The target is an ANTAR domain-containing protein from an unclassified Streptomyces, possibly just one domain of it.

Target sequence: MRDQENPRPSDEAGELEEKVAELRRAVVSHAVVDQAVGVVVAYCGLAPDAARDVLDDISRDSGTELRSVSERLVRWPHEGRLPDDLRRPLEAALDRRRGDTP

Starting minibinder: MKELRLEIDGNVYEMAIDDDGRASMSITDPDGDEYSLSFPFDEEDFDKAVYEFVDRAAKFAHSSESLRKVARFIGYFHGLFHASLRELKKQ

Modelled complex:
């Protein structure tokens, strides 16, 4: 059967609307880990890639899933403090990044 | 004061919070053409700004991979924005 996805100016608008919808869903549905990266960037002064490595370190060291670590870190600005069970792994991860020399 | 910058598909994305209590988001293409928007430093205006920015950013992203990178970058700014807002309000 013949397809209907023939590119035209109106089809370009439809493709853009689909990309907009996809981007909106991505922003909403997977934001917590990304937001935790941003919190670490703001409070710890790290570049985003290094901040993501810090999240991975905390998750590994604490045995807590990355999403759960992220949800707690996102609450840090709202609560004004970081619980001790996350603070220690965070400090260790930061020490590995600040003073690390290969 | 605080800013994030990333290049995705040759386009430069910048997101920043200035000392005047405003935030901004921009995209600059390789030819130097820029889309930008600025908004007051509060949560309601942030949500509205992200909604608008997404509409425009979709024009600059050409693949699902690029869209994921843009969404990730927006997420980074979301976290940075709220942490920075908290710090500003402590003063």
């Amino acid at each position: 059967m013949r397809d209907q996805e023939n590119p035209r100016p109106s089809d370009e608008a439809g493709e853009l609307e689909e990309k907009v919808a996809e981007l909106r869903r991505a922003v909403v549905s997977h934001a917590v880990v990304d937001q935790a990266v941003g919190v670490v960037v703001a409070y710890c002064g790290l570049a985003p890639d290094a901040a993501r490595d810090v999240l991975d370190d905390i998750s590994r060291d604490s045995g807590t899933e990355l999403r759960s670590v992220s949800e707690r870190l996102v609450r840090w600005p709202h609560e004004g403090r970081l619980p001790d069970d996350l603070r220690r792994p965070l400090e260790a991860a930061l020490d590995r990044r600040r003073g690390d020399t290969p | 004061m605080k800013e994030l910058r990333l290049e995705i598909d040759g386009n430069v994305y910048e997101m920043a919070i200035d000392d005047d209590g405003r935030a901004s988001m921009s995209i600059t293409d390789p030819d130097g053409d820029e889309y930008s928007l600025s908004f007051p430093f509060d949560e309601e205006d942030f949500d509205k700004a992200v909604y608008e920015f997404v509409d425009r950013a979709a024009k600059f992203a050409h693949s699902s991979e690029s869209l994921r990178k843009v969404a990730r970058f927006i997420g980074y700014f979301h976290g940075l924005f709220h942490a920075s807002l908290r710090e500003l309000k402590k003063q």

All structures and outcomes here are computed predictions, with no experiment behind them.

## Candidate 1

Problem: What does A71L/Y76H do in the binder's second helix?

Solution: It ranks far lower than the start. Binder A71 rests on target A26, whereas leucine meets L23 and V27. At binder position 76, histidine keeps target D34 and V37 but loses P48. The first helix also loses contacts, so the bulkier leucine may be prying the surfaces apart.

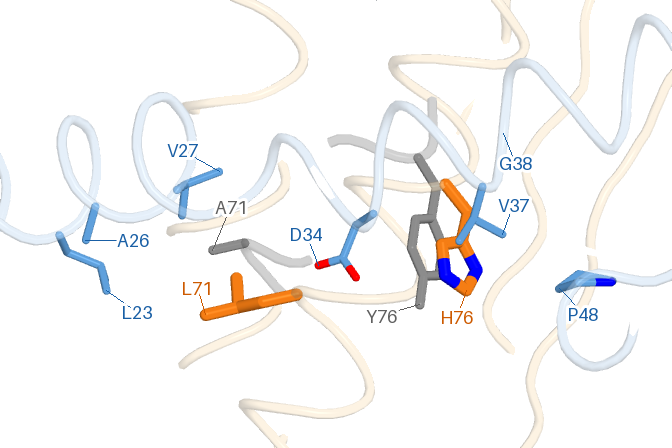
Y76H and A71L near target A26, V27, D34 and P48, with old side chains gray, new ones orange and target residues blue. Here and below, any dashes link polar atoms that lie close in one sampled model; some don't hold up in repeat predictions, and the text doesn't count them.

## Candidate 2

Problem: How do the hydrophobic substitutions L4I/Y76W/A83L fare?

Solution: The ranking barely moves, so the start remains the running best. On the binder's first strand, I4 settles against target P48, and tryptophan keeps the tyrosine's partners. Binder L83 adds target V39, A42 and W76 to Y43 and P77, but this broader packing brings no net gain.

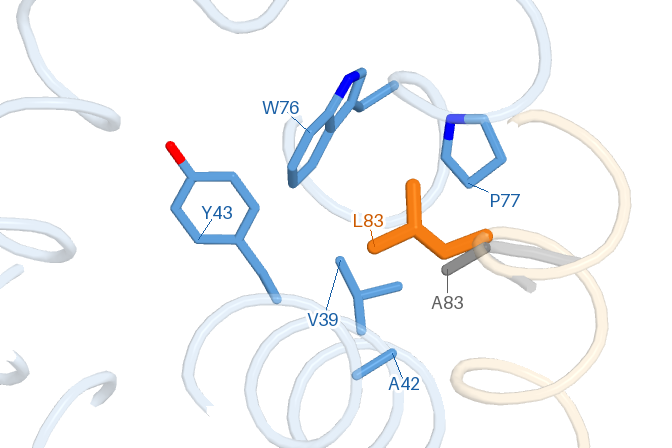
A83L beside target V39, A42, Y43, W76 and P77.

## Candidate 3

Problem: Can the second helix take S64I/G79S?

Solution: The calculation strongly disfavors the pair and finds no reliable binding arrangement. Isoleucine cannot make binder S64's hydrogen bond to target E22. Binder G79 grazes target Q35, G38 and V39, where even serine might be too large. Either mutation could be responsible.

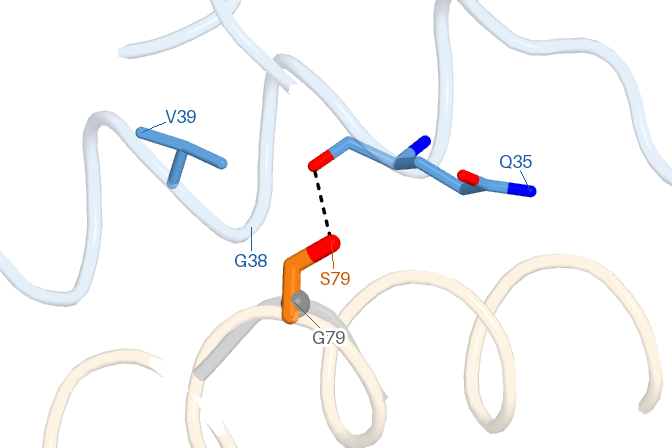
G79S facing target Q35, G38 and V39.

## Candidate 4

Problem: What follows from L4M/V70I/Y76R?

Solution: This candidate ties with the running best and is set aside. Binder M4 touches target P48, and I70 stays on target L23. Arginine preserves the tyrosine's packing and adds a salt bridge to target D49, perhaps worth little because water competes for surface charges.

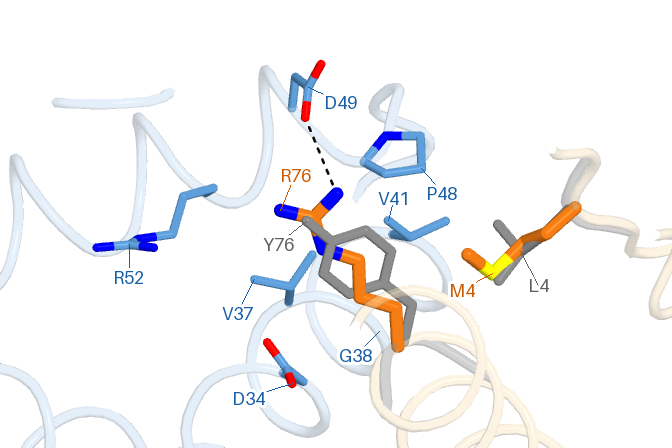
Y76R and L4M near target D34, V37, P48 and D49.

## Candidate 5

Problem: How do the polar exchanges D18S/H82E/K90R compare?

Solution: They outperform the start in silico, giving a new running best. Binder position 18 stays off the target, and position 82 still only brushes it. Unlike the lysine, R90 in the terminal loop hydrogen-bonds to the backbone of target P77, while binder R86 gains a bond to target H78. These bonds may secure this end of the interface, though no mutation is tested alone.

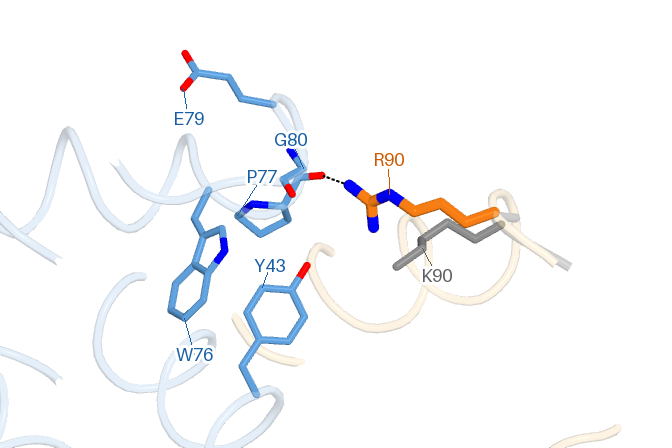
K90R near target W76, P77 and E79.

## Candidate 6

Problem: What happens with A58L/A61L, in the first helix and the loop after it?

Solution: The result is expected to be a much weaker binder. Binder position 58 shifts from target K19 and V20 to L16 and V20. Position 61 loses its backbone hydrogen bond to K19, and binder K59 leaves target L16. Larger side chains probably disturb a close approach that alanine allows.

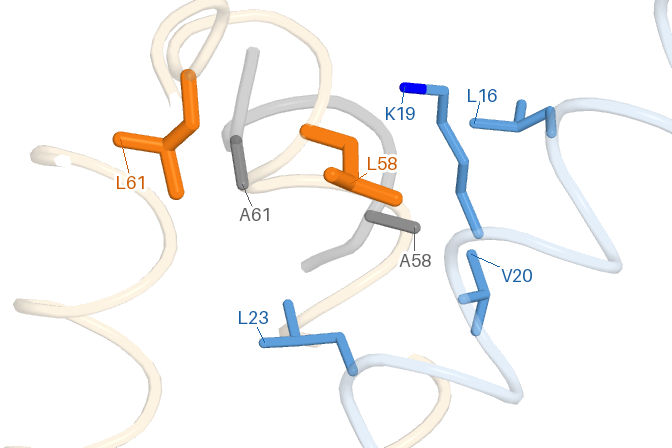
A58L and A61L beside target L16, K19 and V20.

## Candidate 7

Problem: What comes of replacing two tyrosines through Y51D/Y76V?

Solution: The ranking is about the same, and candidate 5 stays. In the first helix, binder position 51 trades packing and a backbone hydrogen bond with target R24 for a salt bridge to it. Binder V76 keeps target D34 and V37 without reaching P48. Neither ring appears essential.

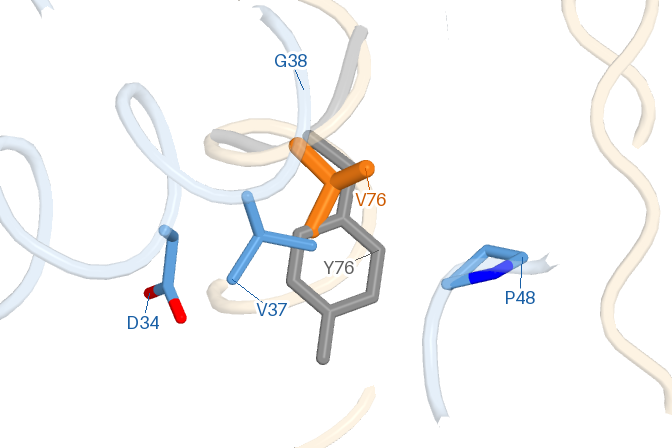
Y76V near target D34, V37 and P48.

## Candidate 8

Problem: Where does S64E/L67Y/Y76H rank?

Solution: It comes out level with the running best and is not kept. Binder E64 loses the hydrogen bond to target E22, Y67 keeps K19 and E22 but leaves L23, and H76 again misses P48. That histidine is tolerated here points toward A71L as the trouble in candidate 1. Likewise, the dispensable E22 bond casts suspicion on G79S in candidate 3.

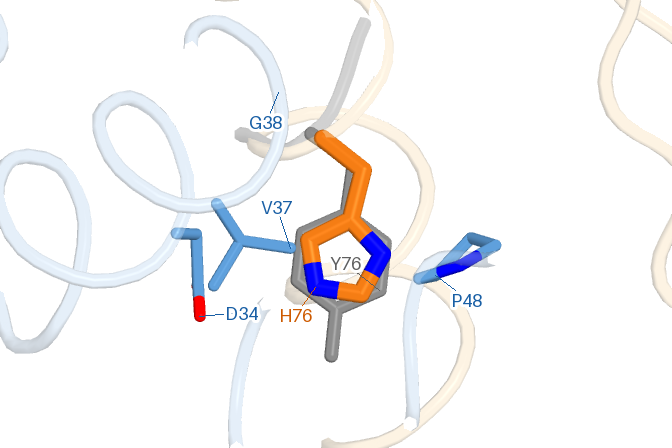
Y76H beside target D34, V37 and P48.

## Candidate 9

Problem: What is the effect of Y76I/R86A?

Solution: The calculation has no real preference, so nothing is carried forward. Binder I76 packs against target D34 and V37 but not P48. Binder A86 still touches target P77 while giving up the arginine's packing and hydrogen bond with target H78, suggesting that this bond matters little.

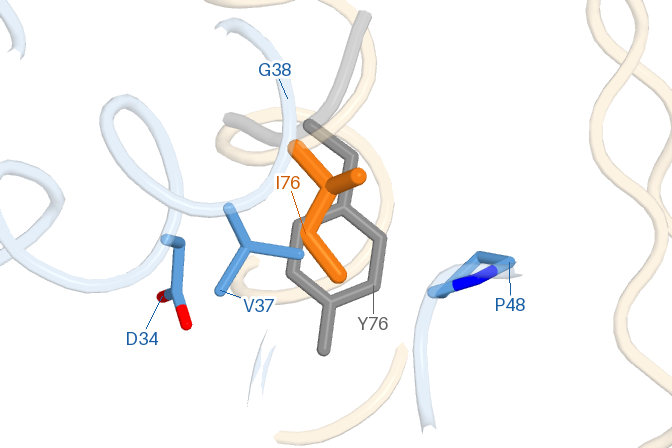
Y76I near target D34, V37 and P48.

## Candidate 10

Problem: How does the interface respond to Y51L/D55E/E87Q?

Solution: It ranks much as before, and the running best holds. Binder L51 leaves target R24, and position 55 exchanges its salt bridge with R24 for contact with V20. Far away, binder Q87 packs against target Y43. Unless that compensates, gripping R24 seems optional.

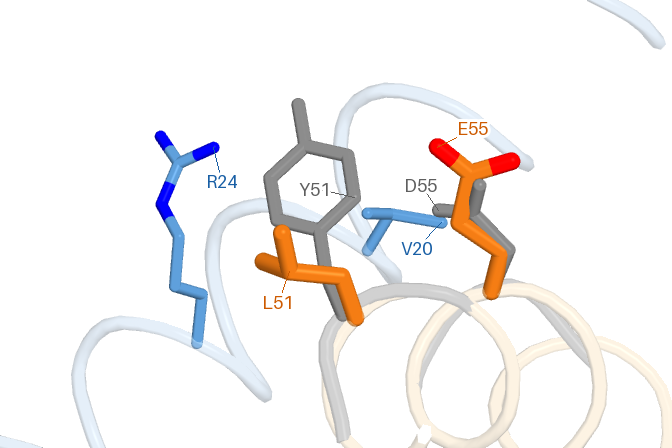
D55E and Y51L near target V20 and R24.

## Candidate 11

Problem: What does A57L/L80S do, with one mutation in each helix?

Solution: It underperforms in silico. Binder L57 reaches target L23, which alanine only skimmed, but binder K59 loses target L16. Binder S80 stays against target G38 and hydrogen-bonds to its backbone. Crowding in the first helix or lost hydrophobic cover over G38 could outweigh these additions.

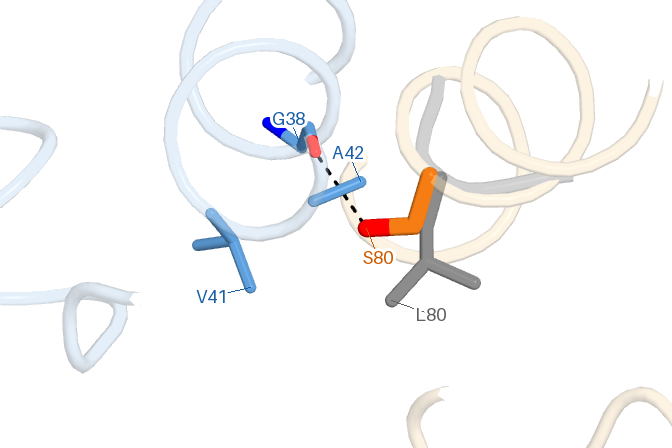
L80S beside target G38, V41 and A42.

## Candidate 12

Problem: How do the conservative mutations L4V/Y51F fare?

Solution: They rank worse. Binder V4 still meets target P48, while F51 packs against target R24 without the backbone hydrogen bond. Binder L80 slides from target G38 to A42. Candidates 7 and 10 lose the same bond harmlessly, so the contacts offer no clear explanation.

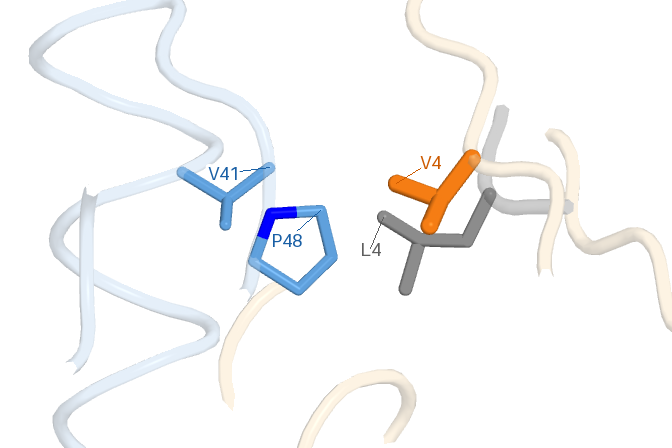
L4V near target V41 and P48.

## Candidate 13

Problem: What results from L80I/R90K?

Solution: The two designs are about even, and candidate 5 remains. Binder I80 extends its packing from target G38 to V41 and A42. Restoring lysine removes the bond to target P77's backbone, but binder R86 moves over from target H78 to supply one, possibly masking the loss.

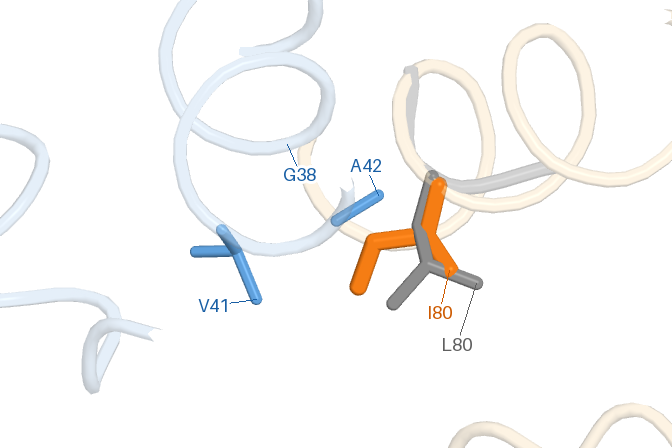
L80I against target G38, V41 and A42.

## Candidate 14

Problem: How does I74M/E87L compare?

Solution: It is predicted to bind more weakly. Binder M74 touches target V27, as isoleucine did, and L87 packs against target Y43, which glutamate barely reached. The contacts do not account for the drop, though flexible methionine may fit V27 less snugly.

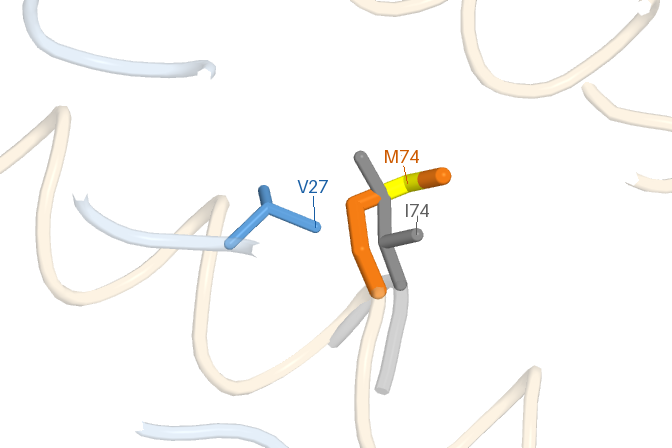
I74M beside target V27.

## Candidate 15

Problem: What happens with Y51F/L67V/G79A?

Solution: It ranks far worse, with no dependable predicted complex. Binder position 51 previously met target R24, and L67 lay across K19, E22 and L23, which a shorter valine might not span. Both candidates that replace binder G79 lose a reliable pose, hinting that there is no room for a side chain, although neither isolates that mutation.

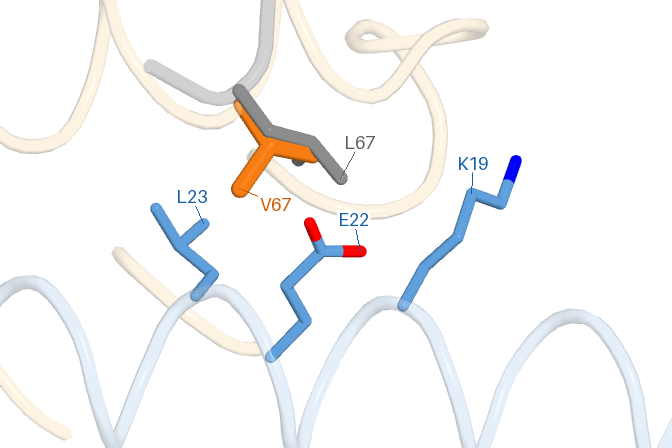
L67V near target K19, E22 and L23.

## Candidate 16

Problem: What does R68E/Y76V do in the second helix?

Solution: The calculation favors it, and it becomes the running best. Binder R68 had no lasting target contact, but glutamate hydrogen-bonds to target H30. Binder R72 now packs against H30 and forms a salt bridge with target D34, despite nearing the like-charged R52. Binder V76 retains target D34, V37 and P48. Since Y76V brings no gain in candidate 7, R68E is the likelier cause, perhaps by helping position R72.

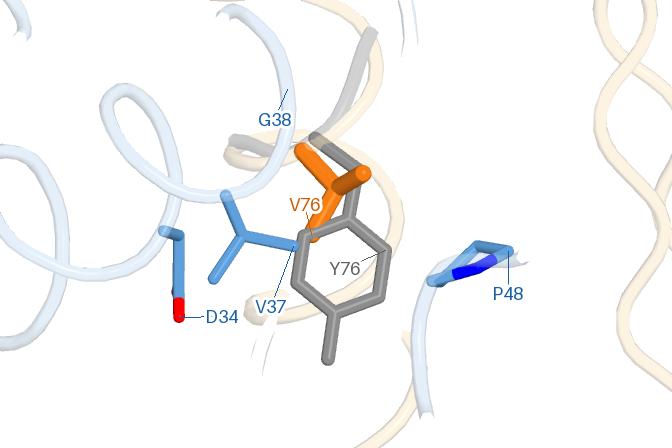
Y76V against target D34, V37 and P48.

## The resulting design

The best design overall is candidate 16, carrying D18S/R68E/Y76V/H82E/K90R. It ranks higher than the start, and its interface is predicted with confidence.

Final sequence: MKELRLEIDGNVYEMAISDDGRASMSITDPDGDEYSLSFPFDEEDFDKAVYEFVDRAAKFAHSSESLEKVARFIGVFHGLFEASLRELKRQ

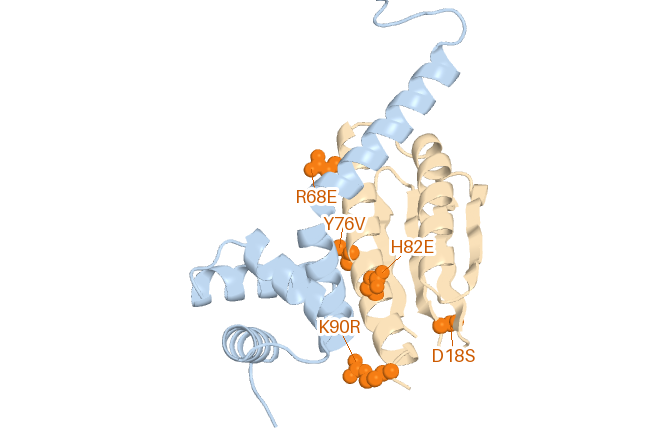
The final complex, with the target pale blue, the binder pale orange and side chains that differ from the start as orange spheres.

## What this target wants

The predictions favor a binder helix laid along the target's helical face. Hydrophobic binder residues L67, V70 and I74, joined by V54 from the first helix, cover target L23 and V27. Binder L80 and A83 continue the packing over target G38, V41 and Y43, with isoleucine tolerated at 80 and leucine at 83.

Polar partners appear to suit the rest: binder E68 for target H30, R72 for D34, and binder H78 for target Q35. An arginine near target P77 may help, although R90's bond does not persist in the final model. Binder position 76 accepts aromatic, aliphatic and positively charged side chains, and contact with target R24 seems dispensable.

Above all, the predictions favor keeping binder A58, A61, A71 and G79 small, since every candidate enlarging them ranks far lower. They also give reason to be wary of A57L/L80S, L4V/Y51F and I74M/E87L. These lessons rest on combined mutations, so the role of each position remains an inference.